The target, a zinc finger CGNR domain-containing protein from Actinomycetes: MAHAPATTSAILLGEPLPVELSNTTGMARGDVYDALADDDAVAAWLRAVGGRLRSETGGTLDPAKLDEADLHGIAGRLRDLRDALRRLAADATGDSRPLGLATVPTRQAAIDTLNALAPAWPELVWPEDGEPAKAFHAPGPRAELAVSLIAHQGVELFAGPRRDLLRACQAPNCLLYFLKTHPRREWCGSVCGNRARVARHYRQHHAADRTTQSRRHPDDPAPAGERAEQR

The starting design, a 77-residue minibinder: SEAQRLQNIRETKQNIRNAKEAIPFLKQMLRDAQEAYAEQGSDKRKAKVKRVRNALKKVQSNLAHLKRVLAELEAQG

Modelled complex:
Amino acid sequence: MAHAPATTSAILLGEPLPVELSNTTGMARGDVYDALADDDAVAAWLRAVGGRLRSETGGTLDPAKLDEADLHGIAGRLRDLRDALRRLAADATGDSRPLGLATVPTRQAAIDTLNALAPAWPELVWPEDGEPAKAFHAPGPRAELAVSLIAHQGVELFAGPRRDLLRACQAPNCLLYFLKTHPRREWCGSVCGNRARVARHYRQHHAADRTTQSRRHPDDPAPAGERAEQR
Amino acid sequence: SEAQRLQNIRETKQNIRNAKEAIPFLKQMLRDAQEAYAEQGSDKRKAKVKRVRNALKKVQSNLAHLKRVLAELEAQG
Repeated sequence: MAHAPATTSAILLGEPLPVELSNTTGMARGDVYDALADDDAVAAWLRAVGGRLRSETGGTLDPAKLDEADLHGIAGRLRDLRDALRRLAADATGDSRPLGLATVPTRQAAIDTLNALAPAWPELVWPEDGEPAKAFHAPGPRAELAVSLIAHQGVELFAGPRRDLLRACQAPNCLLYFLKTHPRREWCGSVCGNRARVARHYRQHHAADRTTQSRRHPDDPAPAGERAEQR
Repeated sequence: SEAQRLQNIRETKQNIRNAKEAIPFLKQMLRDAQEAYAEQGSDKRKAKVKRVRNALKKVQSNLAHLKRVLAELEAQG
């Protein structure tokens, strides 16, 4: 079987891995979402980003060469890292939306988790007939390097200038984060750009209709039943 | 430090408010998903009910945890 992304739940935006990992849970594109919901989903996600993990470690880490049990063994730490990264992203972007932030209570708790998971170190590898590369190492089993590498990149993101590019997608019921590397990028992708335009049109239409009716709560743009056909 | 404790209290209180606001939204989403599944029972609609139910349980559990964290922070003063 070809290694497809997680079948119904993995969203990959092409962002740096700490942002991609942050985007594995919450609300995405109008629906509840968790690409790391169980240990098999964690393994599928790790394999879905495996090309990037291999590339960024100079070949040291390749999830395709690791046993399923090894990938399951880091699932809890990967979820902890995700939740810490999301808490820091919320702080960095000023994102106070109620649906996004319940799991890590304070910025300091998220920092402590990130730092506990981040130890990794590079070595230079330079084959006689190849390009030089970094080969990252971390304490413990090879699978743990996935957690440590992404956590290390999280430290680089939040301690560096790209933190100022981080944005929360403001489309209705979307809690994804992205880097605004292009001045005109306002949403995580074109799907949410369209959803935002549709929601504005709906509010304009129904504002005129609703002046004669009891109010409807404005931050609930549509009933969930109408979205059951998409995953 | 006392300043850090007070900041942690403010942040934890905000997270509690956020969880409390999220719960009625998720409860409504669950009702809508259950009604859709009752109208036309499909694997997709069944999976949606399960995902929303699990999200609601997670927020409720996190709310309980946040309340314990707040109580601990306030007791340190």

Two binder helices lay against a site made largely of loops. Helix 1 followed the target from Pro98 to Arg107, passing Arg87, while helix 2 reached from the target's Asp31 and Val32 to Thr103 and Pro105. All structures and changes in binding described here were computed, not measured. Each variant was compared with the parent sequence, the best design up to that point.

## Variant 1: E11A+R51S

The binder's Glu11, on helix 1, formed a salt bridge with target Arg87 and hydrogen-bonded to the Arg107 backbone. Its Arg51, on helix 2, paired with target Asp31. In the predictions, E11A+R51S appeared to compromise binding severely. No reliable pose emerged; removing two salt bridges at once was a plausible cause.

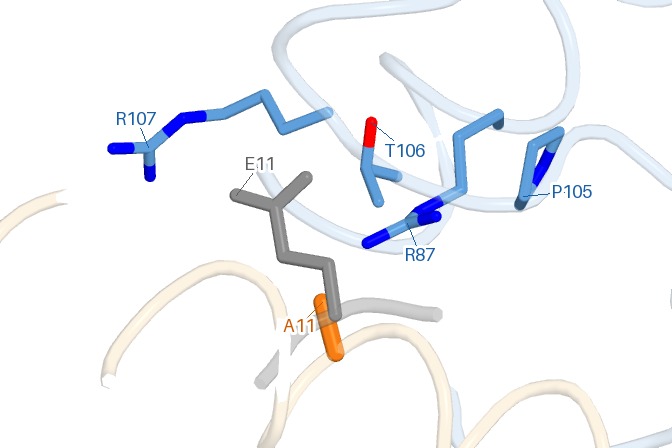
E11A beside target Arg87 and Arg107, with the old side chain gray, the new one orange and target residues blue. Throughout, dashed lines are the polar contacts of just the one model drawn; the description keeps to bonds found in a majority of the models.

## Variant 2: K58Y

Lys58, on helix 2, sat near the like-charged target Arg82. Following K58Y, the binder was expected to bind far less tightly. It could not be placed with confidence, so any relief of repulsion may have been outweighed by the ring's bulk.

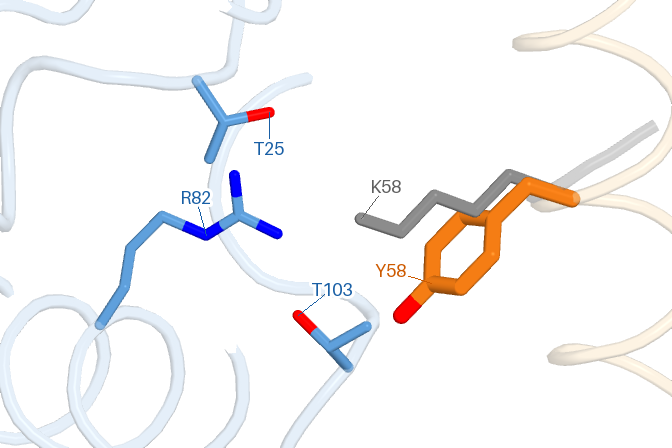
K58Y laid onto the parent's pose, near target Thr25, Arg82 and Thr103.

## Variant 3: N15R

Asn15, on helix 1, rested against target Pro105 and hydrogen-bonded to its backbone. The computed verdict on N15R was strongly detrimental. The binding geometry was uncertain, but arginine was probably too long for a position so near the target's main chain.

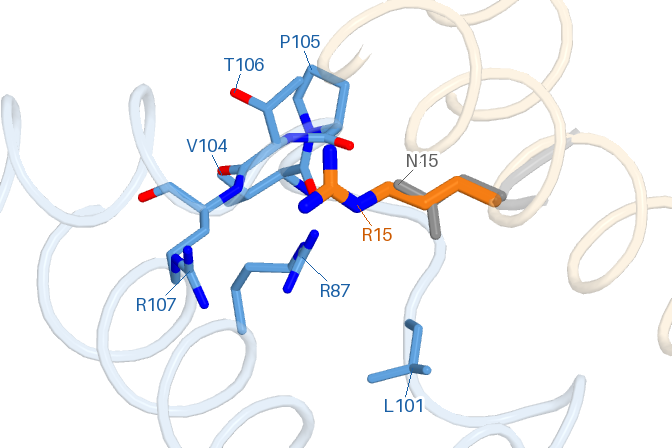
N15R overlaid on the parent's pose, with target Arg87 and Pro105.

## Variant 4: N8Q+E11Y

On helix 1, Asn8 touched target Thr106, and Glu11 held target Arg87 and Arg107. Computed against the parent sequence, N8Q+E11Y was strongly negative for binding. No dependable complex resulted. Tyrosine could not replace the acid's charge, although the longer amide at position 8 may also have contributed.

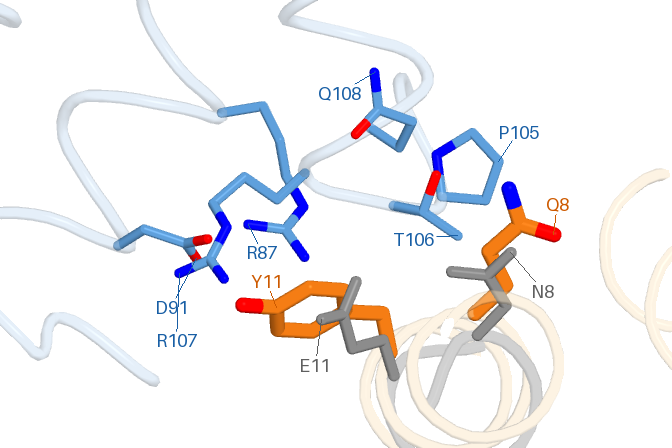
N8Q+E11Y laid onto the parent's pose, near target Arg87, Thr106 and Arg107.

## Variant 5: N18Y

Asn18, midway along helix 1, leaned on target Pro98. As modelled, N18Y appeared to compromise binding. The pose was unresolved, leaving crowding of the loop by the ring as a conjecture.

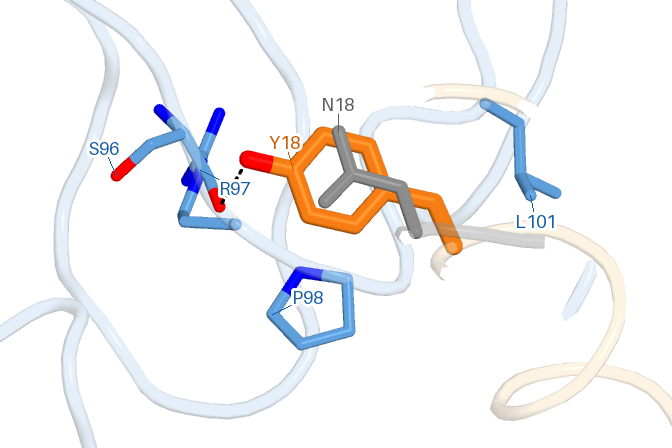
N18Y beside target Ser96, Pro98 and Leu101.

## Variant 6: E11K+R51G

The binder's Glu11 and Arg51 paired with target Arg87 and Asp31, respectively. Following E11K+R51G, predicted binding was much weaker. No convincing arrangement was found. Lysine could have repelled Arg87, while glycine removed a charge and might have loosened helix 2.

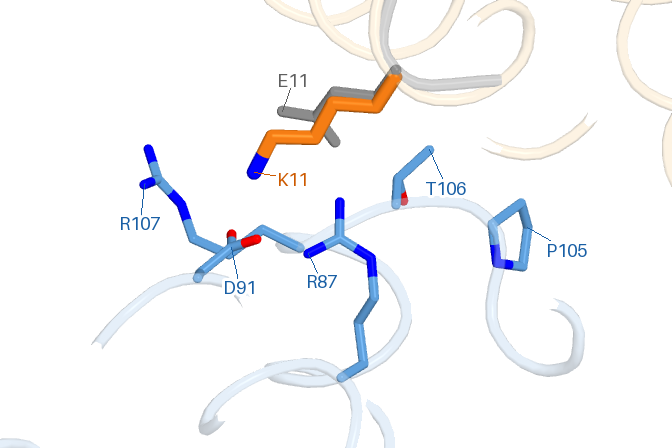
E11K overlaid on the parent's pose, with target Arg87, Asp91 and Arg107.

## Variant 7: L66F

Leu66, on helix 2, lay against target Pro105. The computed verdict on L66F was strongly beneficial. Phenylalanine kept that contact and also reached target Thr103, its broad, flat face probably covering the loop more fully than leucine had. This variant became the parent sequence.

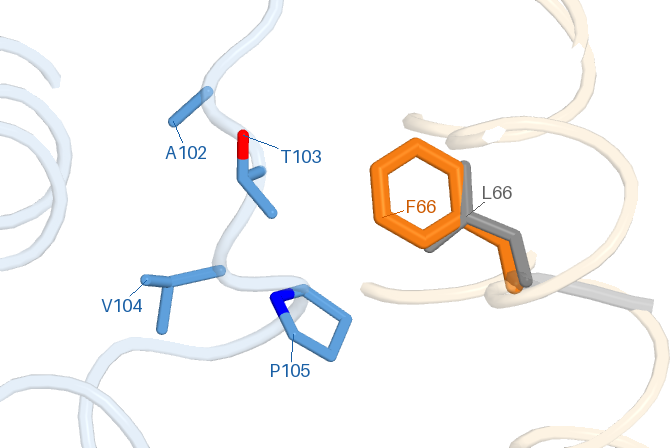
L66F beside the target loop from Ala102 to Pro105.

## Variant 8: N18D

In the new parent, Asn18 touched target Pro98 and hydrogen-bonded to the Ser96 backbone. The computed effect of N18D was negative for binding. Aspartate traded both contacts for one with target Leu99, which binder Phe25 left, while binder Lys58 gained target Thr103. Unlike an amide, a carboxylate cannot donate a hydrogen bond and is costly to bury, which may explain the decline.

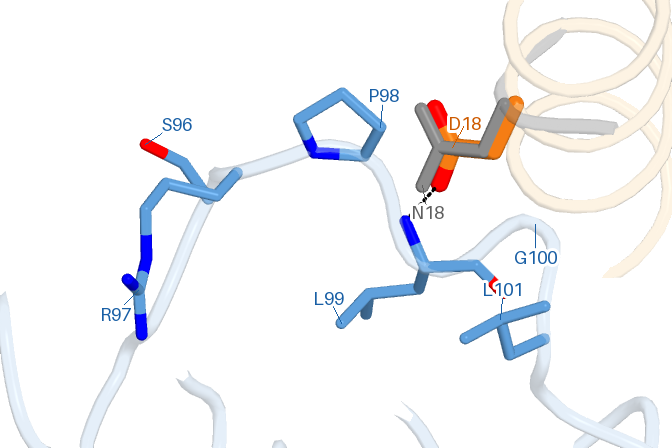
N18D with target Ser96, Pro98 and Leu99.

## Variant 9: N18A+H65K

Binder Asn18 engaged target Ser96 and Pro98, while His65, on helix 2, only grazed target Thr103 and Pro105. In the predictions, N18A+H65K appeared neutral. Ala18 gave up the hydrogen bond but nestled against target Pro98 and Leu101, and Lys65 bonded to the Thr103 backbone. Gains may have balanced losses; neither swap was kept.

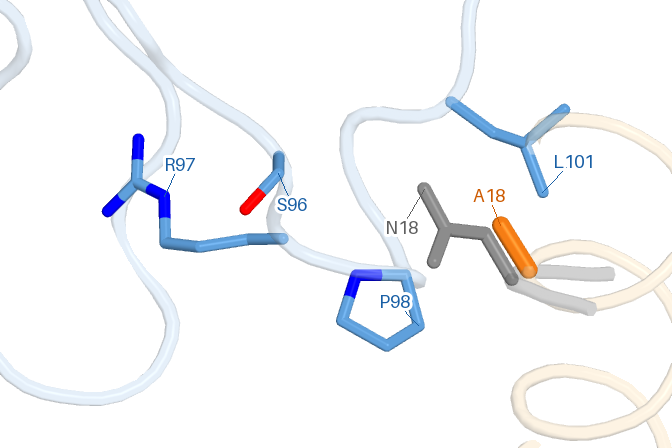
N18A near target Ser96, Pro98 and Leu101.

## Variant 10: F25V

Phe25, on helix 1, rested on target Leu99. Following F25V, the binder was expected to bind about as tightly as the parent sequence. Valine still reached Leu99, suggesting that a smaller hydrophobic group sufficed, and target Val32 exchanged contact with binder Ala55 for Met29. The parent was retained.

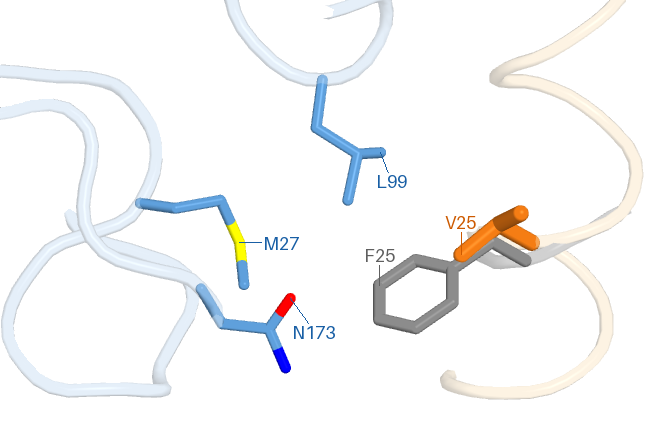
F25V with target Met27, Leu99 and Asn173.

## Variant 11: N15S+N62A

Binder Asn15 touched target Pro105 and bonded to its backbone, and Asn62, on helix 2, met target Thr103. The modelled verdict on N15S+N62A was beneficial. The smaller residues preserved those contacts, and Ser15 added a hydrogen bond to target Arg87. Binder Lys58 and Phe66 also gained target Thr103 and Val104, respectively. The helices may have settled closer, though neither swap could be credited alone. Both joined L66F in the parent sequence.

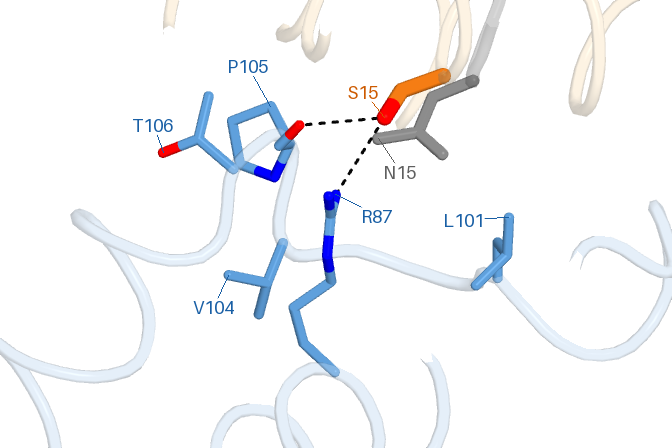
N15S beside target Arg87, Val104 and Pro105.

## Variant 12: E11S+R51N

Binder Glu11 engaged target Arg87, Thr106 and Arg107, close to the like-charged Asp91. Binder Arg51 held target Asp31 and the Val32 backbone. Computed against the parent, E11S+R51N was sharply negative for binding. Ser11 kept Thr106 and hydrogen-bonded to Arg87 and the target's Pro105 backbone, Asn51 touched target Ala6, and binder Lys48 paired with Asp31. These contacts apparently could not replace the original ones.

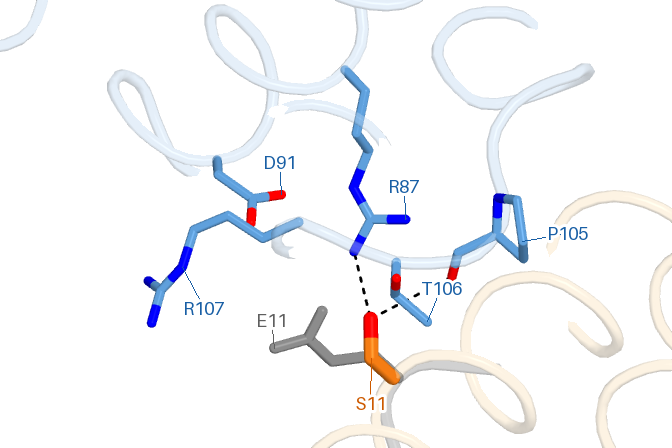
E11S with target Arg87, Pro105 and Thr106.

## Variant 13: Q4T+K50N

Gln4, on helix 1, brushed target Gln108, and Lys50, on helix 2, had no lasting target contact. As modelled, Q4T+K50N appeared neutral. Neither new residue engaged the target steadily, suggesting that both were peripheral, although binder Lys48 paired with target Asp31. The swaps were not carried forward.

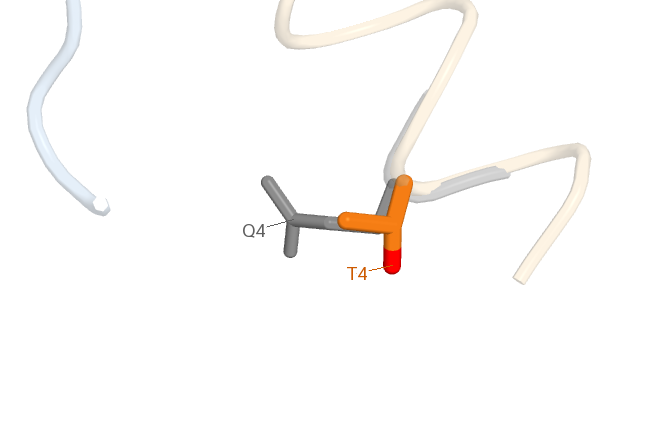
Q4T, with the parent laid onto the new pose and no target residue near enough to draw.

## Variant 14: K48Y+K50Y

On helix 2, Lys48 scarcely reached target Asp31, and Lys50 had no regular partner on the target. Following K48Y+K50Y, predicted binding was about unchanged, and the parent stood. Tyr50 remained unengaged, while Tyr48 covered target Asp31 and Val32 and bonded to the latter's backbone. Binder Arg51 lost its salt bridge to Asp31, perhaps cancelling the gain.

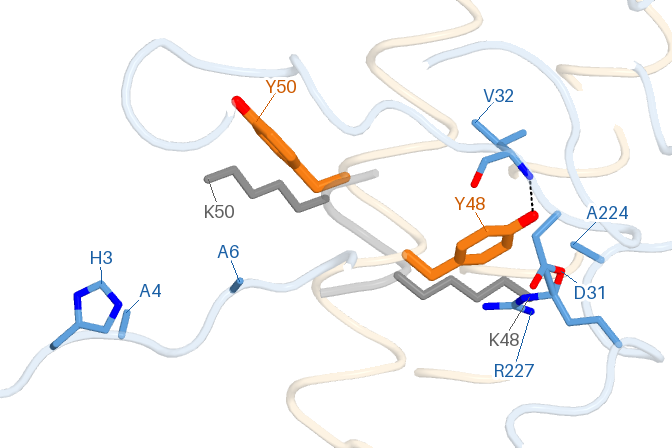
K48Y+K50Y with target residues including Asp31 and Val32.

## Variant 15: E11V+A55L

Binder Glu11 contacted target Arg87, Thr106 and Arg107, while Ala55, on helix 2, skimmed target Val32. The computed verdict on E11V+A55L was severely detrimental. Val11 kept only Thr106, and Leu55 made only glancing contacts. Binder Asn8 and Ser15 lost packing, and new salt bridges from Lys48 and Lys58 to target Asp31 and Asp83 did not compensate. The missing carboxylate was the likelier cause.

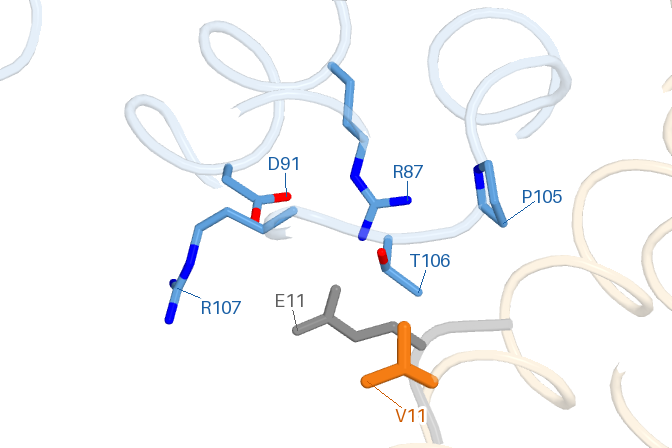
E11V near target Arg87, Thr106 and Arg107.

## Variant 16: N8Y+M29K

On helix 1, Asn8 touched target Thr106, and Met29 lay against target Met27 and Val32. Computed against the parent, N8Y+M29K was negative for binding. Tyr8 shifted to target Gln108, Lys29 merely brushed target Gly30, and binder Arg51 lost its salt bridge. A charge probably suited the hydrophobic patch poorly, but the two effects could not be separated.

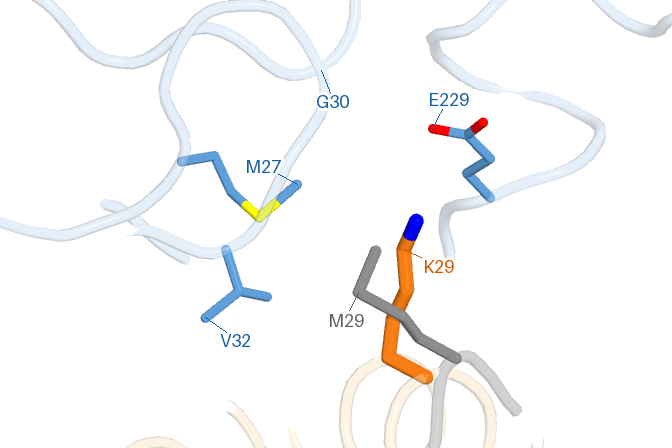
M29K beside target Met27, Gly30 and Val32.

## Variant 17: S15E

Binder Ser15 sat against target Pro105, hydrogen-bonding to its backbone and to Arg87. In the predictions, S15E appeared to compromise binding greatly. No trustworthy pose emerged. Since arginine had also fared badly here, size or charge burial seemed more important than the sign of the charge.

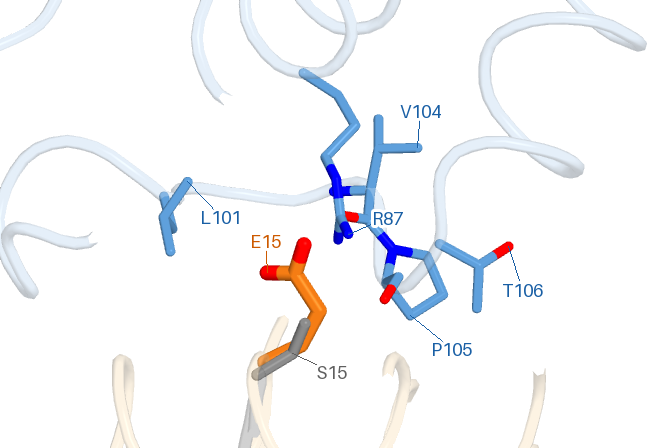
S15E laid onto the parent's pose, near target Arg87 and Pro105.

## Variant 18: E21N

Glu21, on helix 1, rested against target Pro98. Following E21N, the binder was expected to hold about as tightly as the parent. Asparagine kept the contact, which apparently needed no charge. The swap was not retained.

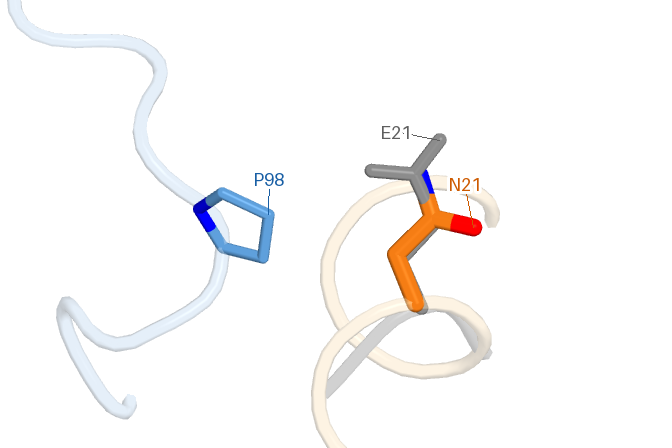
E21N beside target Pro98.

## What the target favored

The best design, N15S+N62A+L66F, was predicted to bind far better than the start: SEAQRLQNIRETKQSIRNAKEAIPFLKQMLRDAQEAYAEQGSDKRKAKVKRVRNALKKVQSALAHFKRVLAELEAQG

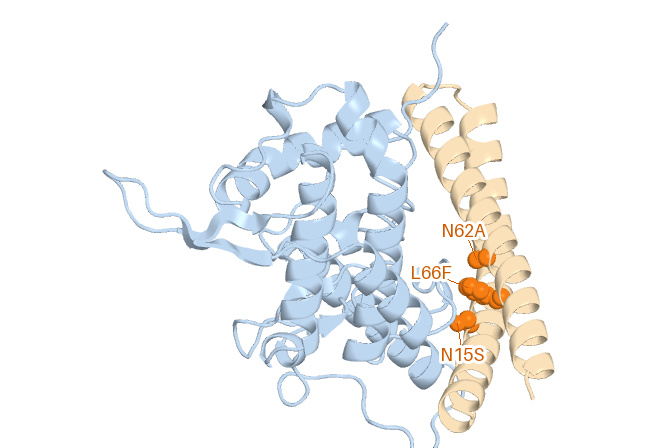
The final complex, with the target pale blue, the binder pale orange and the side chains of N15S+N62A+L66F as orange spheres.

The predictions favored a close fit around target Arg87 and the stretch from Thr103 to Arg107. On the binder, this meant an aromatic ring at 66, the only swap to help in isolation, and small residues at 15 and 62, tested together as serine and alanine. Glutamate at 11 appeared to be the polar anchor: every variant lacking it fared far worse, although each carried a second swap.

Elsewhere, the models supported hydrophobic side chains at binder positions 25 and 29, facing target Leu99, Met27 and Val32, and a compact, uncharged residue at 18. The case for binder Arg51 was less clear, since it was only ever replaced alongside Glu11. Positions 4, 21, 48, 50 and 65 tolerated the swaps tried, without net gain. The predictions argued against long, charged residues at 15, aspartate at 18, tyrosine at 18 or 58, and tyrosine at 8 combined with lysine at 29.